# Tuning an antibody against a DUF3791 protein

The target is a DUF3791 domain-containing protein from Bacteroidales.

Target sequence: MSRDKYNMLQYTVALVSEFSAHFGISQQQALNYLVRFKGLAHLEEFYNILHTHSFNDSIDALAKVCRNNGGRL

Starting heavy (HC) and light (LC) variable domains, each numbered sequentially: VH: EVQLQQSGPELVKPGASVKISCKASGYTFTNYLMNWVKQSHGKNLEWIGLILSNLGFTRYNQKFKGKATLTVDKSSRTAYMELLSLTSEDSAVYYCARDDIEETYFPVWGAGTTVTVSS VL: DIQMTQTTSSLSASLGDRVTISCRASQDISNDLHWYQQKPDGTVNLLIFYASNLQSGVPSRFSGSGSGTDYSLTISNLEQEDIATYFCQQTKDFPDTFGGGTKLEIK

Predicted complex (target, then binder):
Amino acid sequence: MSRDKYNMLQYTVALVSEFSAHFGISQQQALNYLVRFKGLAHLEEFYNILHTHSFNDSIDALAKVCRNNGGRL
Amino acid sequence: EVQLQQSGPELVKPGASVKISCKASGYTFTNYLMNWVKQSHGKNLEWIGLILSNLGFTRYNQKFKGKATLTVDKSSRTAYMELLSLTSEDSAVYYCARDDIEETYFPVWGAGTTVTVSS
Amino acid sequence: DIQMTQTTSSLSASLGDRVTISCRASQDISNDLHWYQQKPDGTVNLLIFYASNLQSGVPSRFSGSGSGTDYSLTISNLEQEDIATYFCQQTKDFPDTFGGGTKLEIK
């Protein structure tokens, strides 16, 4: 596993946890939601930008991507 | 058994407001979304919006912003929709319907609440 | 908004018939299409989710098909209890939108 992939995985875990807290849903629900509605795919594609933003800004971006892909949050 | 029990029919005057309720039972209320749907003329269905039962996060159809307000009371496991500034165009049957956060279809619906705005 | 069209607003058929109800979207909805049955008393039941998946407890004579913009609900071996209005719903893009409904009557 490359250093960049490891750092992305660590950021992903933190962001899923913050997404979970933001909406008041379980971490399992947050993970399933982000996978289902392409939020995780977006995070992987744009990690280099997202990890430089606040968690709130990154959560807003992920939520918008999910909404554009059928997500209801 | 999962059930959504809606409040009874409402007869209201133009310009007034009305608040209708949807009481949930048989599931963990805070883990689901509650949707509201308007049915006009016994036929046309329109999605009004949704509310996340835990923290009250809401999304609205733009058409209903300013008309409908969605709230929840977790202690009574009840979702509410308030309709403001009623006109005859608001006369309809209003349904609540539950979905999972990870899904987009509505497996459970209330029986509907008829709102009649008298002219 | 994505427009959902059910061109047949009412349909009459005989017991035992096979009927097909169509639903067309104004753009590709990638199988984010659900079918509901509304009984004459107003009761609404989910029949099919994601175009072709049968909801638990729904009789197997109901089936869904289609992709892209064109979707269908098929009822084989029509029964008296199938008197209802049938609605499609898309959930690909907000807001959710519904077709205008197809009322099924039995001769």
């Amino acid at each position: 596993m490359s250093r960049d992939k490891y750092n992305m995985l660590q950021y992903t875990v933190a962001l899923v946890s913050e997404f979970s807290a933001h909406f008041g849903i379980s971490q399992q629900q947050a993970l399933n939601y982000l996978v289902r509605f392409k939020g995780l795919a977006h995070l992987e594609e744009f990690y280099n930008i997202l990890h430089t933003h606040s968690f709130n800004d990154s959560i807003d971006a992920l939520a918008k991507v999910c909404r554009n892909n059928g997500g209801r949050l | 058994e999962v059930q959504l029990q809606q409040s009874g029919p409402e007869l209201v005057k133009p310009g007034a407001s009305v608040k209708i309720s949807c009481k949930a039972s048989g599931y963990t209320f805070t883990n689901y979304l509650m949707n509201w749907v308007k049915q006009s003329h016994g036929k046309n269905l329109e999605w009004i919006g949704l509310i996340l039962s835990n923290l009250g996060f809401t999304r609205y159809n733009q058409k209903f912003k300013g008309k409908a307000t969605l709230t929840v009371d977790k202690s009574s496991r009840t979702a509410y929709m308030e309709l403001l500034s009623l006109t005859s165009e608001d006369s309809a049957v209003y349904y609540c319907a539950r979905d999972d956060i990870e899904e987009t279809y509505f497996p459970v619906w209330g029986a509907g609440t008829t709102v009649t705005v008298s002219s | 908004d994505i427009q959902m069209t059910q061109t047949t607003s009412s349909l009459s058929a005989s017991l035992g018939d096979r009927v097909t109800i169509s639903c067309r979207a104004s753009q590709d909805i990638s199988n984010d299409l659900h079918w509901y049955q509304q009984k004459p008393d107003g009761t609404v039941n989910l029949l099919i989710f994601y175009a072709s998946n049968l909801q638990s407890g729904v009789p197997s004579r109901f089936s869904g098909s289609g992709s892209g913009t064109d979707y269908s609900l098929t009822i084989s071996n029509l029964e008296q209890e199938d008197i209802a209005t049938y609605f499609c719903q898309q959930t690909k893009d907000f807001p959710d939108t519904f077709g205008g409904g197809t009322k099924l009557e039995i001769k």

All structures and binding outcomes here are computational estimates, and none has been measured.

## CDR-H2 and its neighbors

Problem: HC R59 in CDR-H2 hydrogen-bonds to the target's G71 backbone but lies against the similarly charged R67. What happens with HC R59Q plus LC D93S, at a CDR-L3 position without lasting contact?

Solution: The mutant is predicted to be tolerated, and the parent sequence stays. S93 makes no contact, and Q59 only grazes the target, perhaps trading the hydrogen bond for less repulsion.

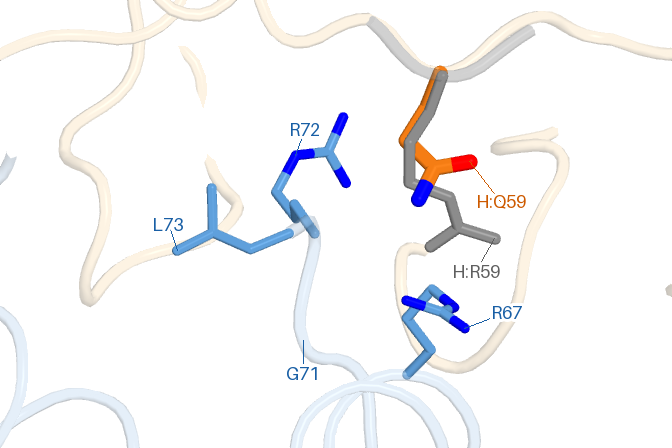
HC R59Q near target R67, G71, R72 and L73, with the old side chain gray, the new one orange and target residues blue. Throughout, dashed lines are the polar contacts of just the one model drawn; only those that persist from model to model count as bonds in the text.

Problem: HC L55 in CDR-H2 rests against target F23 and G24. How does L55R fare?

Solution: It is a better predicted binder and becomes the parent sequence. Arginine keeps that packing and adds a hydrogen bond to the target's A21 backbone. A long stem with a polar tip probably serves both purposes.

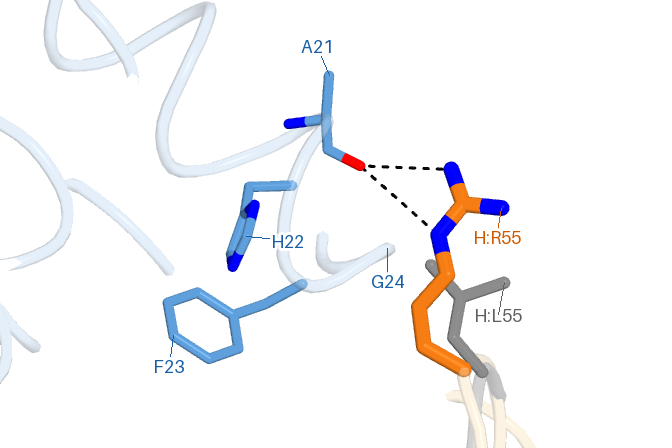
HC L55R beside target A21 through G24.

Problem: HC N35 in CDR-H1 hydrogen-bonds to target R72, R55 reaches A21, and I101 in CDR-H3 nestles against I25, Y33 and L73. What do HC N35K, R55K and I101F do together?

Solution: The predicted effect is negative, so none is kept. K55 still reaches A21, but F101 leaves Y33 and L73, and K35 loses R72. HC D99's salt bridge to R72 also breaks, although LC T91 gains a backbone bond there. Lysine may be unwelcome beside that positive charge.

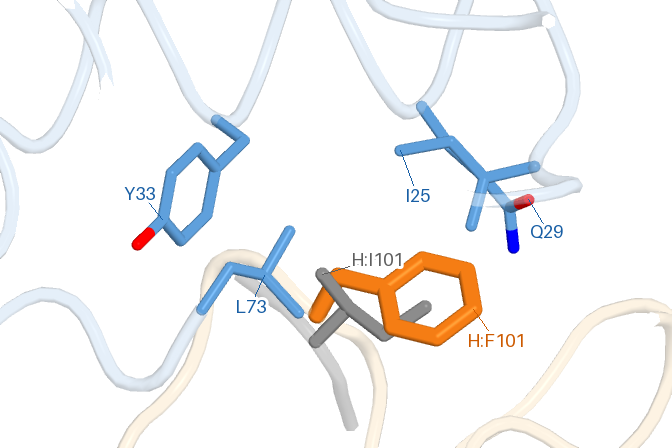
HC I101F with target I25, Q29, Y33 and L73.

Problem: HC F57 in CDR-H2 touches target F23 and L73. What about F57I?

Solution: The score hardly moves, and the swap is set aside. Isoleucine keeps F23, while HC L52 picks up L73 and R55 bonds to the H22 backbone, possibly compensating for the missing ring.

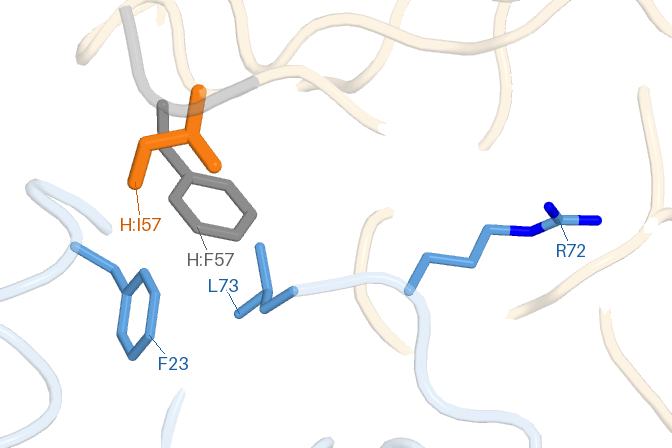
HC F57I near target F23, R72 and L73.

Problem: HC L33 in CDR-H1 leans on target R72. How does the larger L33W compare?

Solution: This mutant is inferior by the score and is dropped. Tryptophan adds L73, but HC N35 loses its bond to R72, and L52 and R55 lose some packing. Its bulk probably displaces these neighbors.

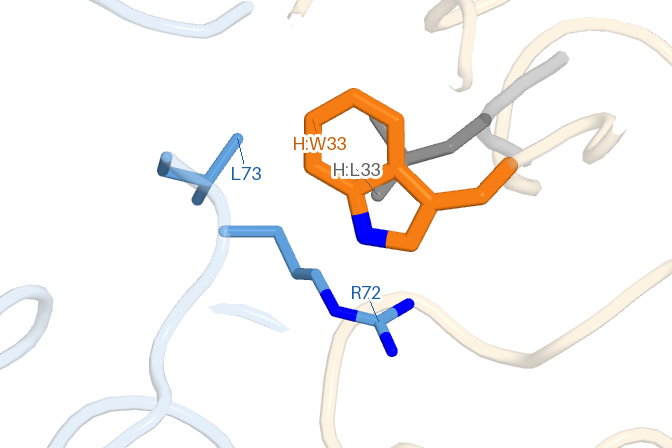
HC L33W against target R72 and L73.

Problem: HC R55 bonds to the target's A21 backbone and lies over F23 and G24. What does R55K do alone?

Solution: Predicted binding is essentially unchanged, so arginine stays. Lysine makes the same contacts, suggesting that either long, basic residue fits and that the earlier triple mutant suffered from its other swaps.

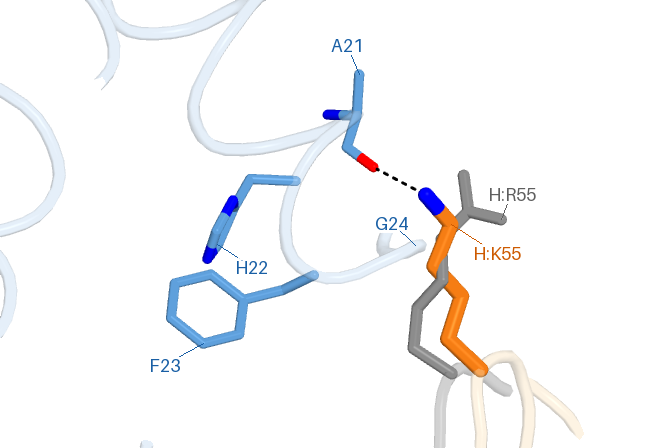
HC R55K beside target A21 through G24.

## CDR-L3 and CDR-H3

Problem: LC K92 in CDR-L3 just brushes target G70. What follows from reversing its charge with K92D?

Solution: The predicted effect is neutral, and the parent sequence stands. Aspartate is equally peripheral, so charge alone seems unimportant here.

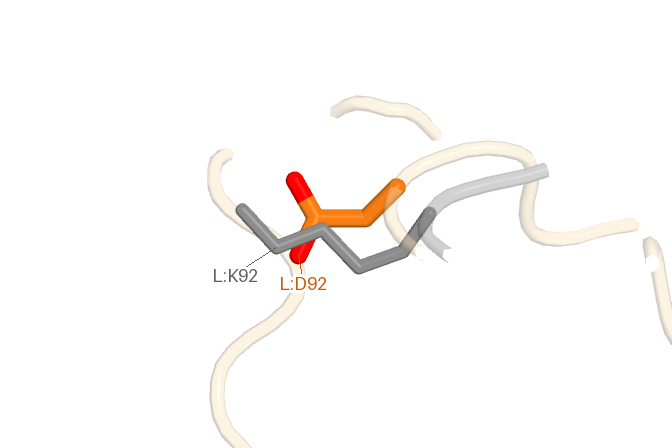
LC K92D, with no target residue close enough to draw.

Problem: In CDR-H3, HC E102 touches target N32 and bonds through its backbone to R36, while E103 salt-bridges R36. LC K92 skims G70. How do HC E102D, HC E103Q and LC K92R perform?

Solution: The mutant is superior by the score, and all three carry forward. D102 retains N32 and Q103 gives up the salt bridge, while R92 packs against and hydrogen-bonds to target N69. That new contact may contribute, though no swap is isolated.

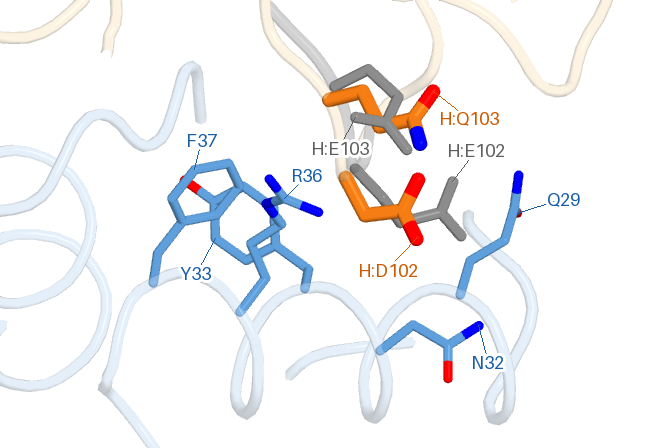
HC E102D and E103Q near target N32, Y33, R36 and F37.

Problem: HC D102 touches target N32, and LC R92 holds N69. What if both revert, through HC D102E and LC R92K?

Solution: The pair is predicted to be damaging and is discarded. E102 gains a hydrogen bond to N32, but K92 loses N69. Arginine's broad tip may make a contact that lysine and aspartate miss.

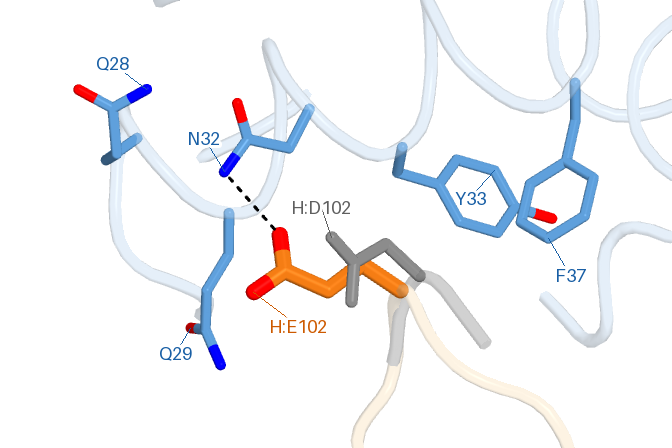
HC D102E near target Q29, N32 and Y33.

## Around the target's F23 and R72

Problem: HC N54 in CDR-H2 touches target G24 and bonds to its backbone, while P107 in CDR-H3 has no stable contact. What comes of HC N54S with P107D?

Solution: By the model, this mutant is more likely to bind, making it the parent sequence. Serine bonds to both the F23 and G24 backbones, perhaps because its small hydroxyl fits closely. D107 makes no contact, though it could influence the loop's shape.

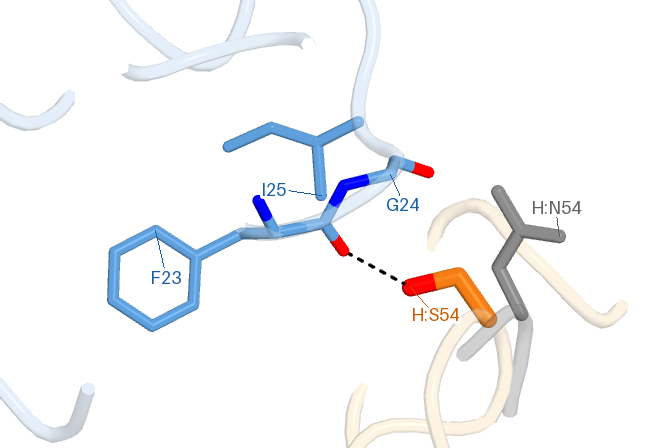
HC N54S beside target F23, G24 and I25.

Problem: HC L33 packs against target R72, D99 in CDR-H3 salt-bridges it, and L52 in CDR-H2 covers F23 and L73. How do HC L33N, L52V and D99G fare?

Solution: The result is a poorer predicted binder, which is not retained. N33 and G99 lose contact, V52 scarcely reaches the target, and HC N35 releases R72. Lost hydrophobic cover and charge pairing are both plausible causes.

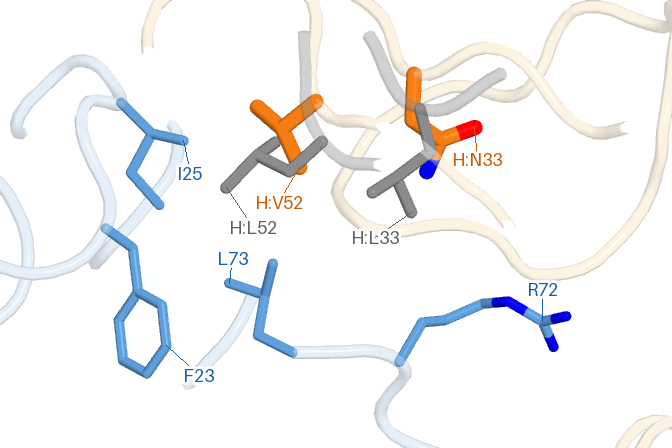
HC L52V and L33N with target F23, I25, R72 and L73.

Problem: HC T30 in CDR-H1 grazes target G24, while S54 and R55 bond to the backbone at A21, F23 and G24. What about HC T30H, S54A and R55L?

Solution: The predicted effect is strongly negative, and the parent sequence remains. H30 makes no contact. A54 and L55 still pack, but their side chains cannot hydrogen-bond, which probably explains much of the drop.

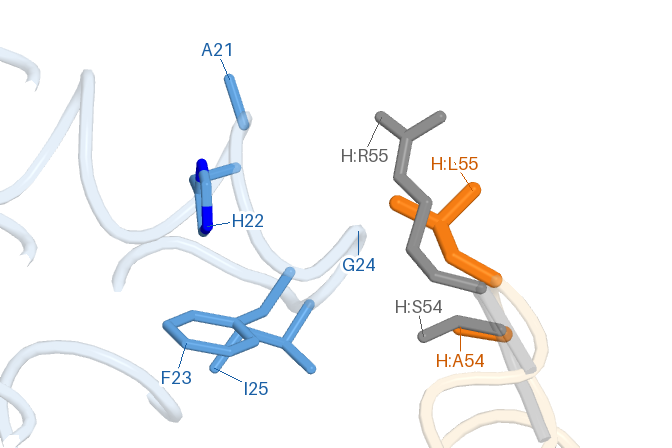
HC R55L and S54A along target A21 through I25.

## Across both chains

Problem: LC N31 in CDR-L1 has no persistent target contact. Does N31G change anything?

Solution: The model sees little difference, so the swap is left out. Glycine also stays clear of the target.

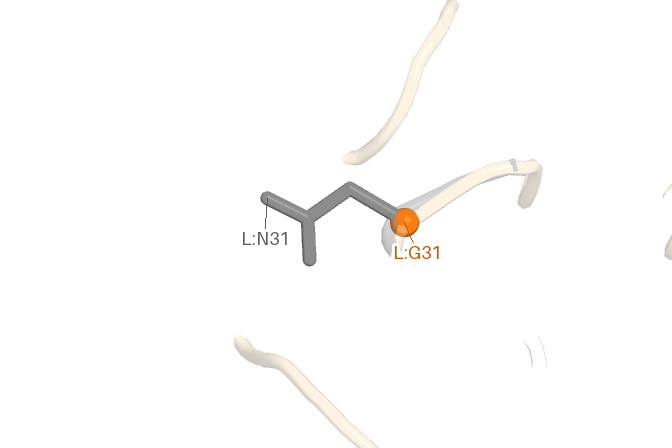
LC N31G, with no target residue near enough to show.

Problem: In CDR-H2, HC L50 touches target R72 and R59 meets R67 and G71. LC Y50 in CDR-L2 lies against R36. What do HC L50V, HC R59P and LC Y50R do?

Solution: This mutant is less likely to bind, by the model, and is dropped. V50 and P59 hardly reach the target, while LC R50 puts positive charge beside R36. Looser packing and repulsion could both contribute.

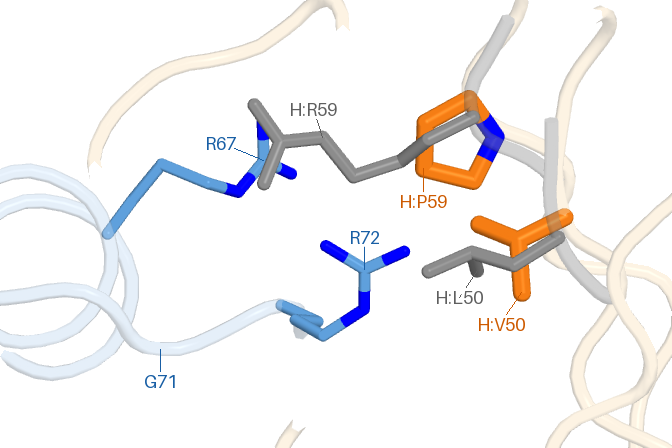
HC R59P and L50V near target R67, G71 and R72.

Problem: HC N31 in CDR-H1 touches target Q29 and bonds to it through its backbone, HC F57 contacts L73, and LC S30 in CDR-L1 stays clear. How do HC N31S, HC F57I and LC S30D compare?

Solution: The combination is predicted to be advantageous and becomes the parent sequence. S31 keeps the bond, I57 packs against F23, D30 makes no contact, and HC S54 loses its G24 bond. F57I alone was neutral earlier, and these contacts leave the gain unexplained.

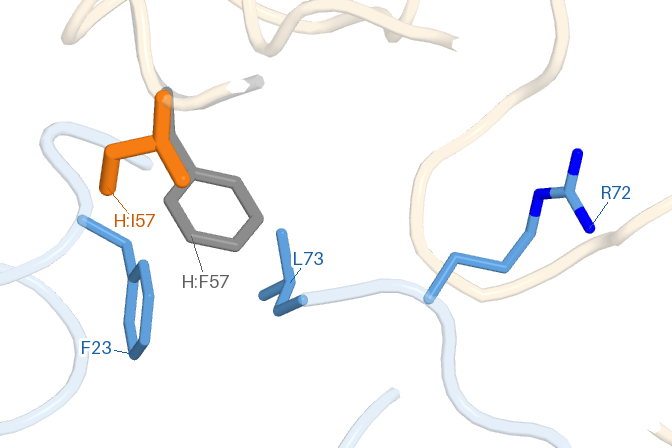
HC F57I with target F23, R72 and L73.

Problem: HC S31 bonds to target Q29, S54 bonds to the F23 backbone, and D102 contacts N32, Y33 and R36. What happens with HC S31N, S54N and D102E?

Solution: The mutant is inferior by the score and is not adopted. N31 slips from Q29, N54 bonds to G24 instead, and E102 loses Y33. The shorter side chains may fit more snugly.

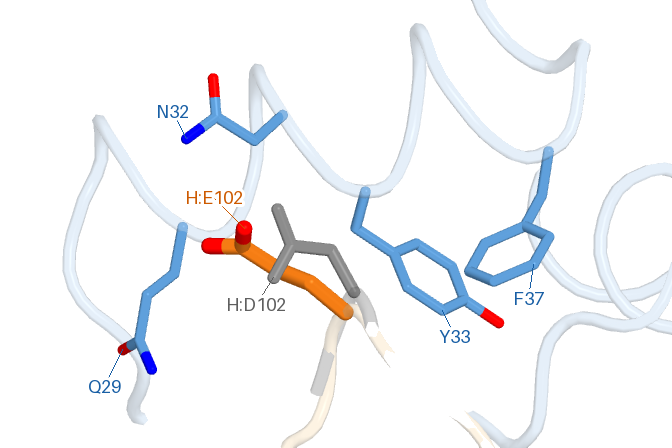
HC D102E beside target Q29, N32, Y33 and F37.

## What the target wants

The best design is a far better predicted binder than the start, with a confidently modelled interface. It carries HC N31S, N54S, L55R, F57I, E102D, E103Q and P107D, plus LC S30D and K92R.

Final sequences: VH: EVQLQQSGPELVKPGASVKISCKASGYTFTSYLMNWVKQSHGKNLEWIGLILSSRGITRYNQKFKGKATLTVDKSSRTAYMELLSLTSEDSAVYYCARDDIDQTYFDVWGAGTTVTVSS VL: DIQMTQTTSSLSASLGDRVTISCRASQDIDNDLHWYQQKPDGTVNLLIFYASNLQSGVPSRFSGSGSGTDYSLTISNLEQEDIATYFCQQTRDFPDTFGGGTKLEIK

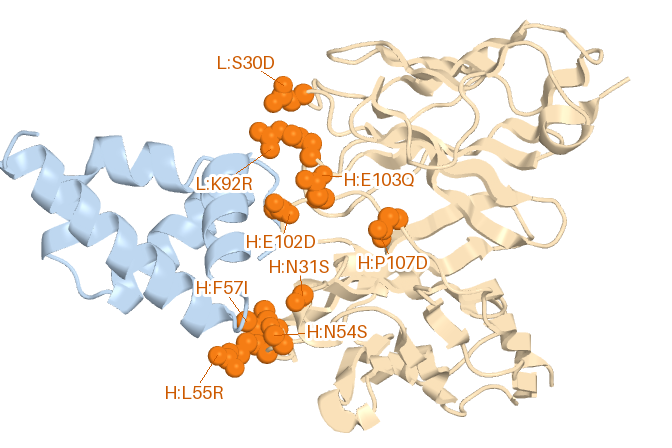
The final complex, with the target pale blue, the binder pale orange and changed side chains as orange spheres.

The predictions favor surrounding target R72 with acids at HC D99 and LC D96, a hydrogen bond from HC N35, and packing from HC L33, L50 and T104 and LC F94. The target's backbone from A21 to G24 suits a small hydroxyl at HC 54 and a long, basic residue at HC 55.

Aliphatic HC L52, I57 and I101 cover the target's hydrophobic F23, I25, Y33 and L73. At the edges, the model favors short polar residues at HC 31 and 102, LC Y50 against target R36, and LC R92 reaching target N69.

It disfavors tryptophan at HC 33 and, judging from combined swaps, nonpolar residues at HC 54 and 55, trimmed packing around target R72, and new positive charges beside target R72 or R36.